# Editing a nanobody against N-acetylglutamate synthase

The target is N-acetylglutamate synthase from Listeria booriae, or possibly one domain of it.

Target sequence: MVNYHGKKFKVVENSDNGEVSENTIFHYFQDDDVISGTYSGGEIENGTLIGVVNPDGSLDFRYNHVSIHKRVRSGMCHSVPEFLPNGKLRMHEEWQWNGLERDSGNSIVEEI

Starting nanobody, numbered sequentially rather than by an antibody scheme: EVQLVESGGGLVQPGGSLTLSCAASGSISSISYTAWYRQAPGKKRELVAGIFRGGETIYMDSVKGRFTISRDNAKNSVYLQMNSLRAEDTAVYYCAARAFSEDYLAITYWGQGTLVTVSS

The predicted pose of the binder on its target:
């Protein structure tokens, strides 16, 4: 139902313990019910994600990135779409870092 | 494992109100998002409202201003306050909780559903 292929997203809001920011751009690709993508900008030198598109249009994916300080981090994200009046998407996200502390946070990204 | 128990459904007149309740038990610390879905006869199940662990809420357009989702962490419960009910709100309402999983991207737990009928 929801098709993410070729869409770009900018970060509108992120928790303080996250590493993506307003300068980070996500580029999504979709093959059937598989979502993938890349992101970079701000503190992110290069990031990738891969996961699934659920029947209700929500996403579940794992992400990995290297920062401009060469720190590599990964985590998991659940992302829920909202259609804006102009037809573009706003994604409401809960994410969790992998690792012992398993810190989590929220973000909002919007289609450019 | 997470178990969800819904309650609060029933028969109500147009313009009336109901409160649905979803009590969660088990390994609830991994839940990232809890939502109410509904399914009317012959329709696909659709998201009604959701609440993230951090408190952010989302609503489908047709229920904005009429429905309110909330959470009581002390009771491990999520509520859907439904006001100004209309005939098109008639459906089975399901509570669903999504949890992060190392083996799977996410696991979704579903309640059994509670019927809401809005008719005069």
């Amino acid at each position: 139902m929801v098709n993410y292929h070729g869409k770009k997203f900018k970060v509108v809001e992120n928790s303080d313990n996250g590493e993506v920011s307003e300068n980070t751009i996500f580029h999504y690709f979709q093959d059937d019910d598989v979502i993938s993508g890349t992101y970079s900008g701000g503190e992110i030198e290069n990031g990738t994600l891969i996961g699934v598109v659920n029947p209700d249009g929500s996403l579940d994916f794992r992400y990995n990135h290297v920062s401009i300080h060469k720190r590599v981090r990964s985590g998991m994200c659940h992302s829920v779409p909202e259609f804006l009046p102009n037809g573009k998407l706003r994604m409401h996200e809960e994410w969790q870092w992998n690792g012992l502390e398993r810190d989590s946070g929220n973000s909002i990204v919007e289609e450019i | 494992e997470v178990q969800l128990v819904e309650s609060g459904g029933g028969l109500v007149q147009p313009g009336g109100s109901l409160t649905l309740s979803c009590a969660a038990s088990g390994s609830i610390s991994s839940i990232s998002y809890t939502a109410w879905y509904r399914q009317a006869p012959g329709k696909k199940r659709e998201l009604v409202a959701g609440i993230f662990r951090g408190g952010e809420t989302i609503y489908m357009d047709s229920v904005k201003g009429r429905f309110t989702i909330s959470r009581d962490n002390a009771k491990n419960s999520v509520y859907l306050q439904m006001n100004s009910l209309r005939a098109e709100d008639t459906a089975v309402y399901y509570c669903a909780a999504r949890a992060f999983s190392e083996d799977y991207l996410a696991i979704t737990y579903w309640g059994q559903g509670t019927l809401v009928t809005v008719s005069s």

Nothing here rests on a measurement; every structure and outcome is a computed prediction.

1. In the starting binder, the first baseline, S32 touches target E94, F52 lies against target V80, H92, E93 and E94, and R98 bonds to target D60 and H78. Should I expect S to L at position 32, F to Y at position 52 and R to E at position 98 to boost binding? No, expect a decline. No reliable pose emerges. Placing an acid opposite D60 could turn a salt bridge into repulsion, though any of the edits may contribute.

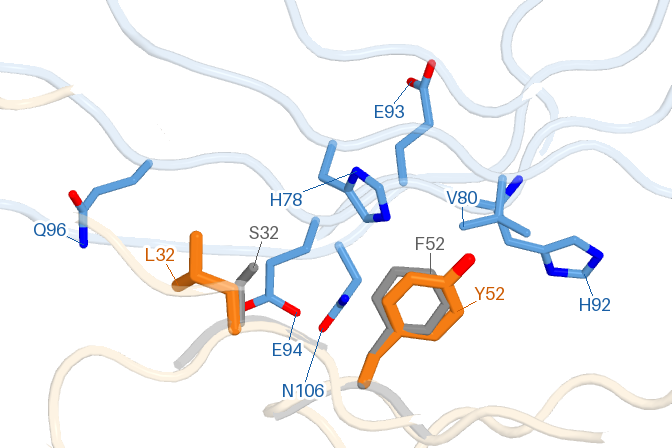
F to Y at position 52 and S to L at position 32 are overlaid on the earlier pose near target V80, H92 and E94, with old side chains gray, new ones orange and target residues blue. The close-ups each come from a single predicted structure, whose polar contacts are dashed; the text follows the consensus of the predictions, so the two can differ.

2. Binder G54 grazes target E94 and N106, I58 rests on target V80 and H92, and A106 meets target D60. What do G to R at position 54, I to V at position 58 and A to L at position 106 do to affinity? They are predicted to lower it. The candidate cannot be placed with confidence, so crowding of the charged D60 by leucine is only a guess.

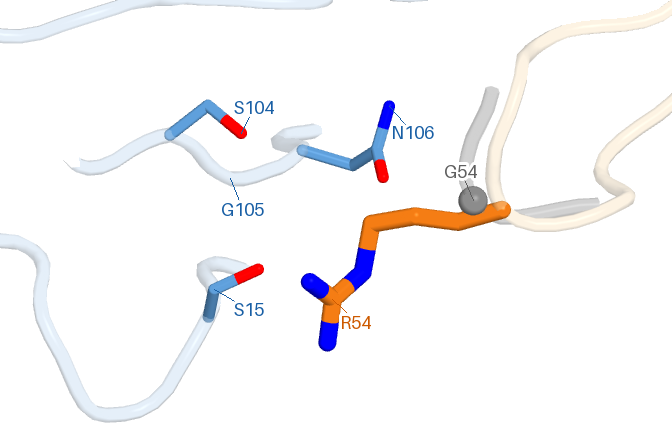
G to R at position 54 appears beside target S104, G105 and N106.

3. Binder S32 touches target E94, while L105 covers target G51, D60, F61 and R62. Could you tell me whether S to D at position 32 with L to N at position 105 loses or gains affinity? It loses predicted affinity. Its contacts are uncertain, but aspartate may repel E94, and polar asparagine may replace leucine's packing poorly.

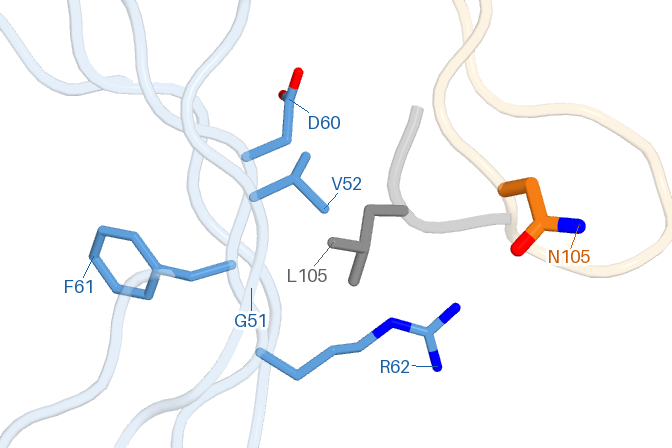
L to N at position 105 is shown with target D60, F61 and R62.

4. Binder S30 has no lasting contact, E56 hydrogen-bonds to target H92 and touches target I108, and A106 meets target D60. Should I expect S to D at position 30, E to I at position 56 and A to T at position 106 to strengthen binding? No, weaker binding is predicted. There is no dependable pose to inspect, but isoleucine's side chain cannot hydrogen-bond, which is one possible cost.

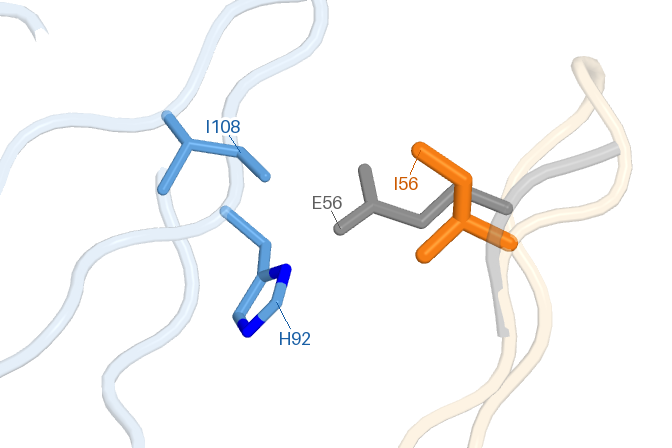
E to I at position 56 appears near target H92 and I108.

5. Binder S32 touches target E94, G54 skims target E94 and N106, and L105 covers target G51 and D60 through R62. What do S to I at position 32, G to R at position 54 and L to V at position 105 do to affinity? They raise predicted affinity, and all three enter the baseline. I32 meets target H78, and V105 sits on target V52, D60 and F61. R54 lies along target E94, G105 and N106, hydrogen-bonding to the last. Binder Y104 gains a backbone hydrogen bond to target R62, while binder R98 loses its bond to H78. Arginine's reach plausibly helps, but the same edit appears in candidate 2, so it cannot take sole credit.

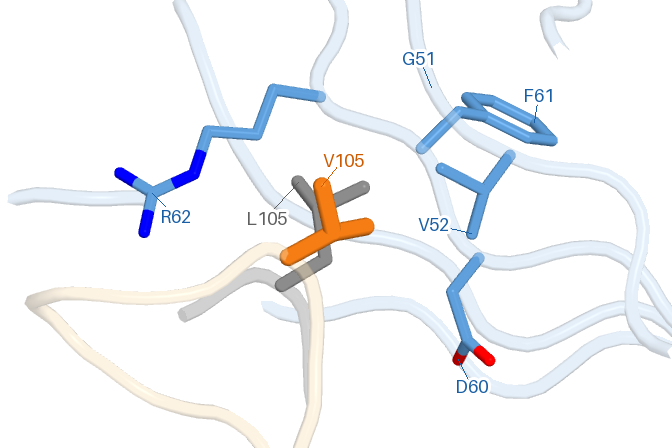
L to V at position 105 is shown against target V52, D60 and F61.

6. Binder Y33 rests on target H78 and V80, and F100 on target M76, C77 and Q96. Could you say whether Y to K at position 33 with F to S at position 100 loses or gains affinity? It is predicted to lose a great deal. No convincing complex forms, probably because removing both rings gives up broad packing on partly nonpolar strands.

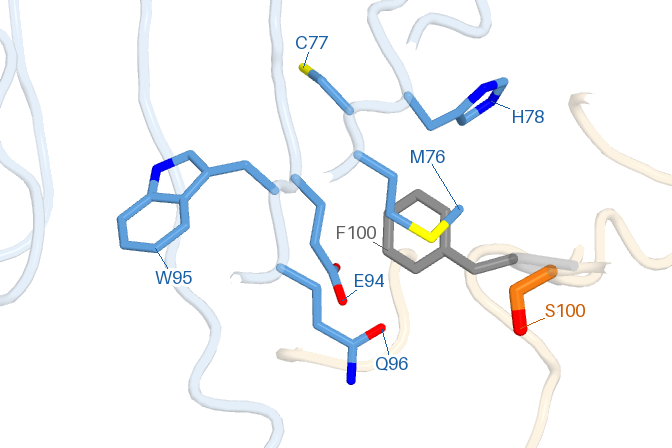
F to S at position 100 appears with target M76, C77 and Q96.

7. In the binder's CDR3, F100 contacts target M76, C77 and Q96, and V105 contacts target V52, D60 and F61. Should I expect F to L at position 100 and V to W at position 105 to boost binding? No, expect a steep decline. The pose is unresolved. Leucine may be a poor substitute for a flat ring, tryptophan may overfill valine's space, or both.

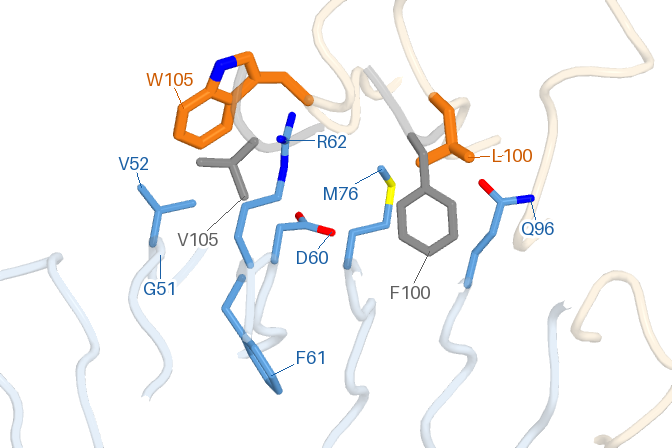
F to L at position 100 and V to W at position 105 are shown near target V52, F61, M76 and Q96.

8. Binder I58 touches target V80 and H92, while E102 and Y104 make backbone hydrogen bonds to target R62. What do I to Y at position 58, E to D at position 102 and Y to W at position 104 do to affinity? They lower it sharply in the prediction. The larger side chains may fit badly, but without a trustworthy pose the cause stays open.

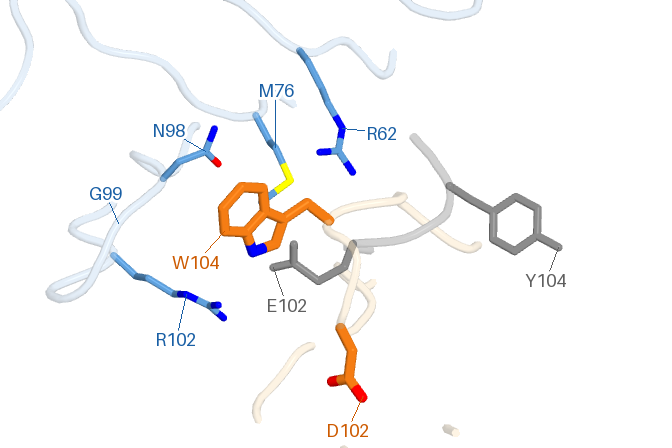
Y to W at position 104 and E to D at position 102 are overlaid on the earlier pose near target R62, M76 and R102.

9. Binder Y33 and I58 share target V80 and touch target H78 and H92 respectively; R54 spans target E94, G105 and N106. Would you tell me whether Y to E at position 33, R to T at position 54 and I to F at position 58 lose or gain affinity? A large loss is predicted, with no clear placement on the target. Trading a ring for an acid and dropping a positive charge may both be costly on a face rich in carboxylates.

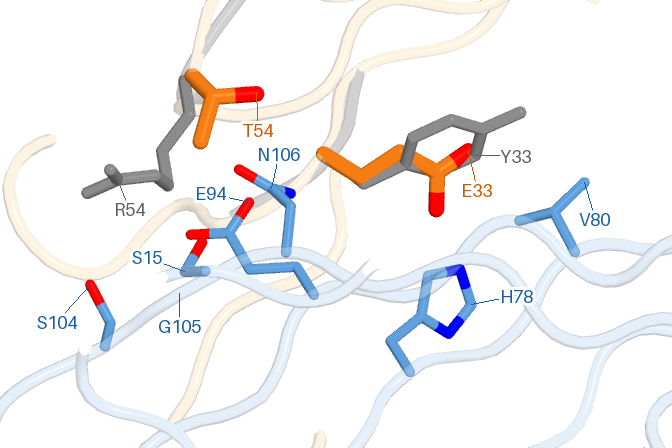
R to T at position 54 and Y to E at position 33 are overlaid on the earlier pose beside target H78, V80, E94 and N106.

10. Binder E56, in CDR2, touches and hydrogen-bonds to target H92. Should I expect E to Q at position 56 to boost binding? Yes, a boost is predicted, and Q56 joins the baseline. It now touches and hydrogen-bonds to target N106. Binder R54 gains a backbone hydrogen bond to target E94, while binder E102 loses its own to target R62. Glutamine likely helps by shedding a negative charge near E94 while still offering hydrogen bonds, unlike the isoleucine of candidate 4.

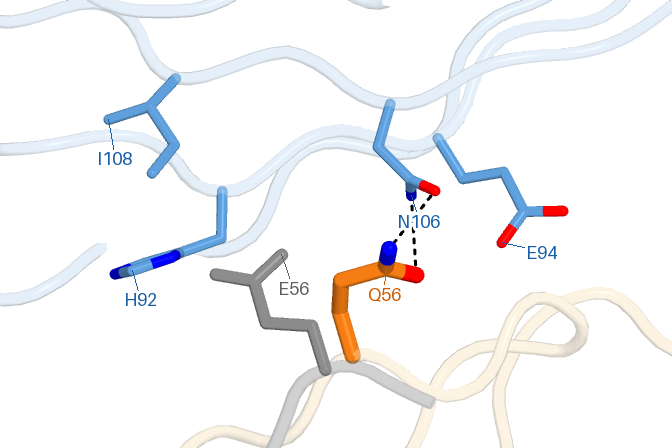
E to Q at position 56 appears among target H92, E94, N106 and I108.

11. Binder R54 hydrogen-bonds to target E94, S104 and N106, R98 bonds to target N54 and D60, and F100 covers target M76, C77 and Q96. What do R to N at position 54, R to L at position 98 and F to Y at position 100 do to affinity? Computed affinity falls steeply, and the new contacts cannot be established. Losing two arginines, along with the D60 salt bridge, is a plausible cause, though tyrosine's hydroxyl may also interfere.

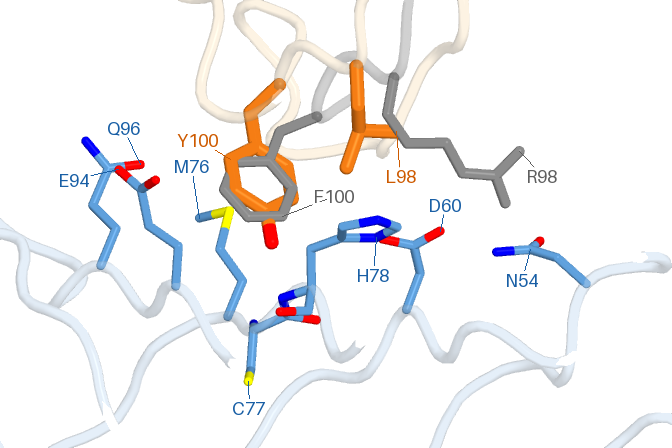
F to Y at position 100 and R to L at position 98 are shown with target N54, D60, M76 and Q96.

12. Binder I58 leans on target V80 and H92. Could you tell me whether I to V at position 58 loses or gains affinity? Neither, by prediction, so the baseline keeps isoleucine. V58 reaches the same two residues, suggesting that the extra carbon is dispensable. Binder Q56 gains a hydrogen bond to H92 and stops packing against target N106.

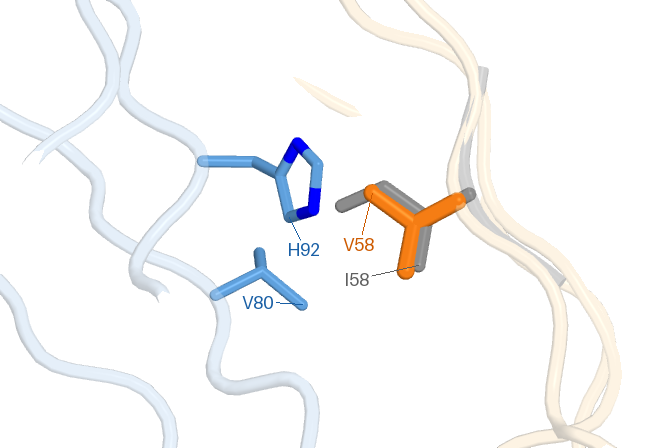
I to V at position 58 appears beside target V80 and H92.

13. Binder Y104 hydrogen-bonds through its backbone to target R62. Should I expect Y to R at position 104 to boost binding? No, expect essentially no change, and the baseline stands. R104 keeps the same bond, probably because a backbone contact asks little of the side chain.

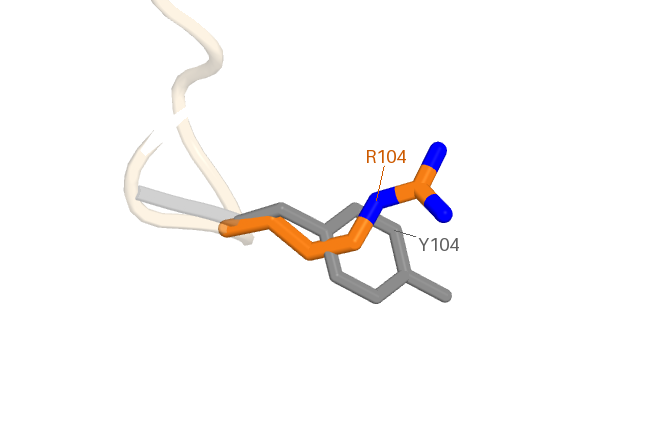
Y to R at position 104 is shown, with no target residue close enough to draw.

14. Binder F52 spreads over target H78, V80, H92, E93 and E94. What does F to T at position 52 do to affinity? It greatly lowers predicted affinity and leaves no credible pose. This lone edit accounts for the loss, presumably because a small polar side chain cannot span two strands as the ring does.

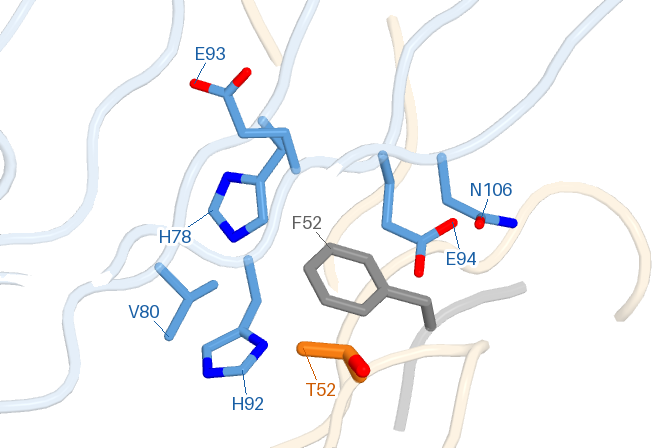
F to T at position 52 appears over target H78, V80, H92 and E94.

15. Binder Y33 touches target H78 and V80, R53 bonds to target E94 and Q96, and R54 to target E94, S104 and N106. Could you say whether Y to A at position 33, R to Q at position 53 and R to G at position 54 lose or gain affinity? They are expected to lose heavily. The binder's placement is uncertain, but removing a ring and both positive charges around E94 likely costs packing and attraction together.

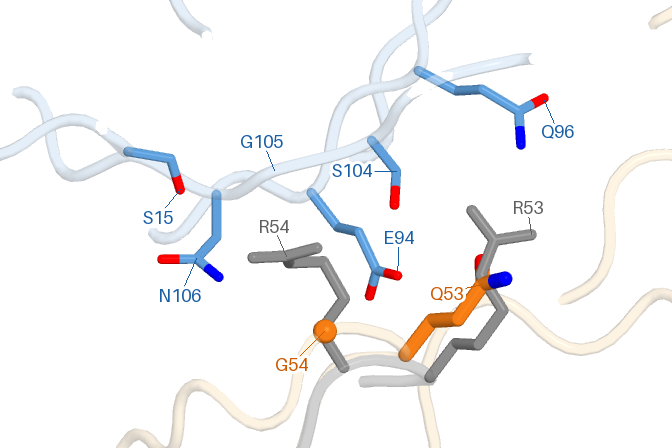
R to G at position 54 and R to Q at position 53 are shown near target E94, Q96, S104 and N106.

16. Binder I58 contacts target V80 and H92, and A106 touches target D60. Should I expect I to V at position 58 and A to T at position 106 to boost binding? Yes, a gain is predicted, and both edits carry forward. V58 keeps its partners, while T106 adds a hydrogen bond to D60 and reaches target H78. Binder R54 gains a salt bridge to target E94, and F100 extends onto target E94 and W95. Binder F52 loses target H78 and E93, and R53 loses its bond to target Q96. Since valine alone is neutral, threonine's hydroxyl probably drives the gain, though the same edit does not rescue candidate 4.

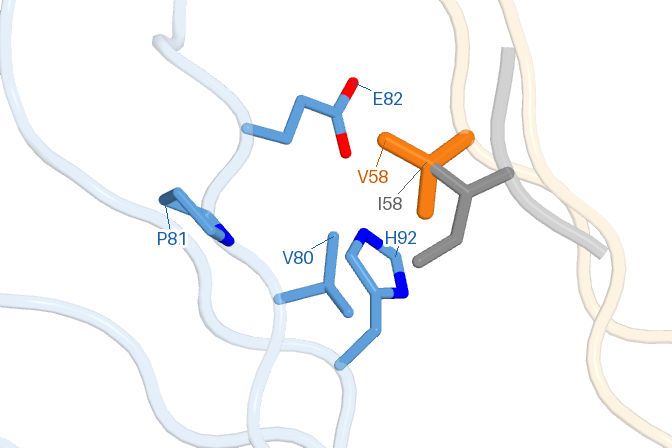
I to V at position 58 appears with target V80, P81, E82 and H92.

17. Binder Y33 rests on target H78 and V80, while binder A99 and D103 make no consistent contact. What do Y to F at position 33, A to T at position 99 and D to E at position 103 do to affinity? They raise it in the prediction, and all three are kept. F33 touches the same residues, T99 and E103 still lack steady partners, and binder V105 loses a contact with target M76. The contacts do not explain this gain.

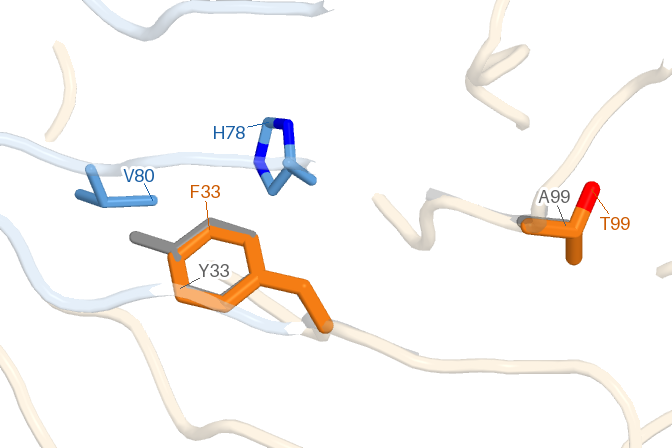
Y to F at position 33 and A to T at position 99 are shown with target H78 and V80.

Candidate 17 is the best design overall and is predicted to bind far better than the start. It carries I32, F33, R54, Q56, V58, T99, E103, V105 and T106.

Final sequence: EVQLVESGGGLVQPGGSLTLSCAASGSISSIIFTAWYRQAPGKKRELVAGIFRRGQTVYMDSVKGRFTISRDNAKNSVYLQMNSLRAEDTAVYYCAARTFSEEYVTITYWGQGTLVTVSS

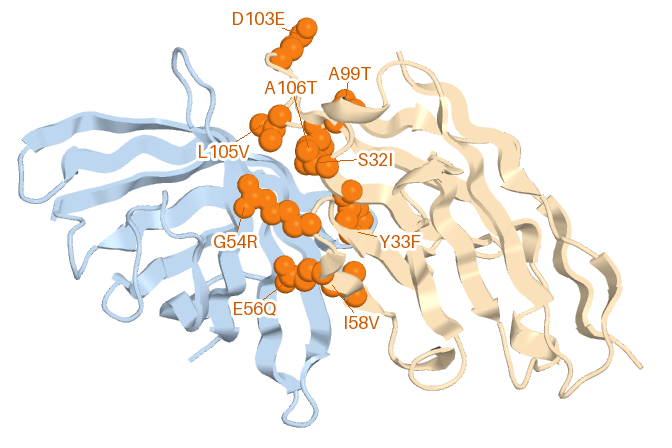
The final complex shows the target in pale blue and the binder in pale orange, with side chains that differ from the start as orange spheres.

Against this target, the predictions favor aromatic rings laid across its strands. Binder F52, on target V80, H92 and E94, has the clearest support. Binder F33 covers target H78 and V80, and F100 covers target M76, C77 and E94 through Q96. Every candidate that removes the ring at 33 or alters F100 fares far worse, although always alongside other edits.

Around these rings, the predictions favor positive charges and hydrogen-bond donors. In the final model, binder R53 pairs with target E94, R98 with target D56 and D60, and framework K64 with target E82. Hydrogen bonds join binder R54 to target S104 and N106, Q56 to target H92, T106 to target D60, and framework Y37 to target D56. Binder E102 supplies the reverse charge pairing, with target R62.

Compact branched side chains appear to suit binder positions 32, 58 and 105, and position 104 accepts tyrosine or arginine. The predictions argue against replacing the ring at 52 with a small polar residue, and prefer an amide to an acid at 56. More tentatively, since the edits come in groups, they discourage acids at 32, 33 and 98, bulky rings at 58 and 105, and removal of the arginines at 53, 54 and 98.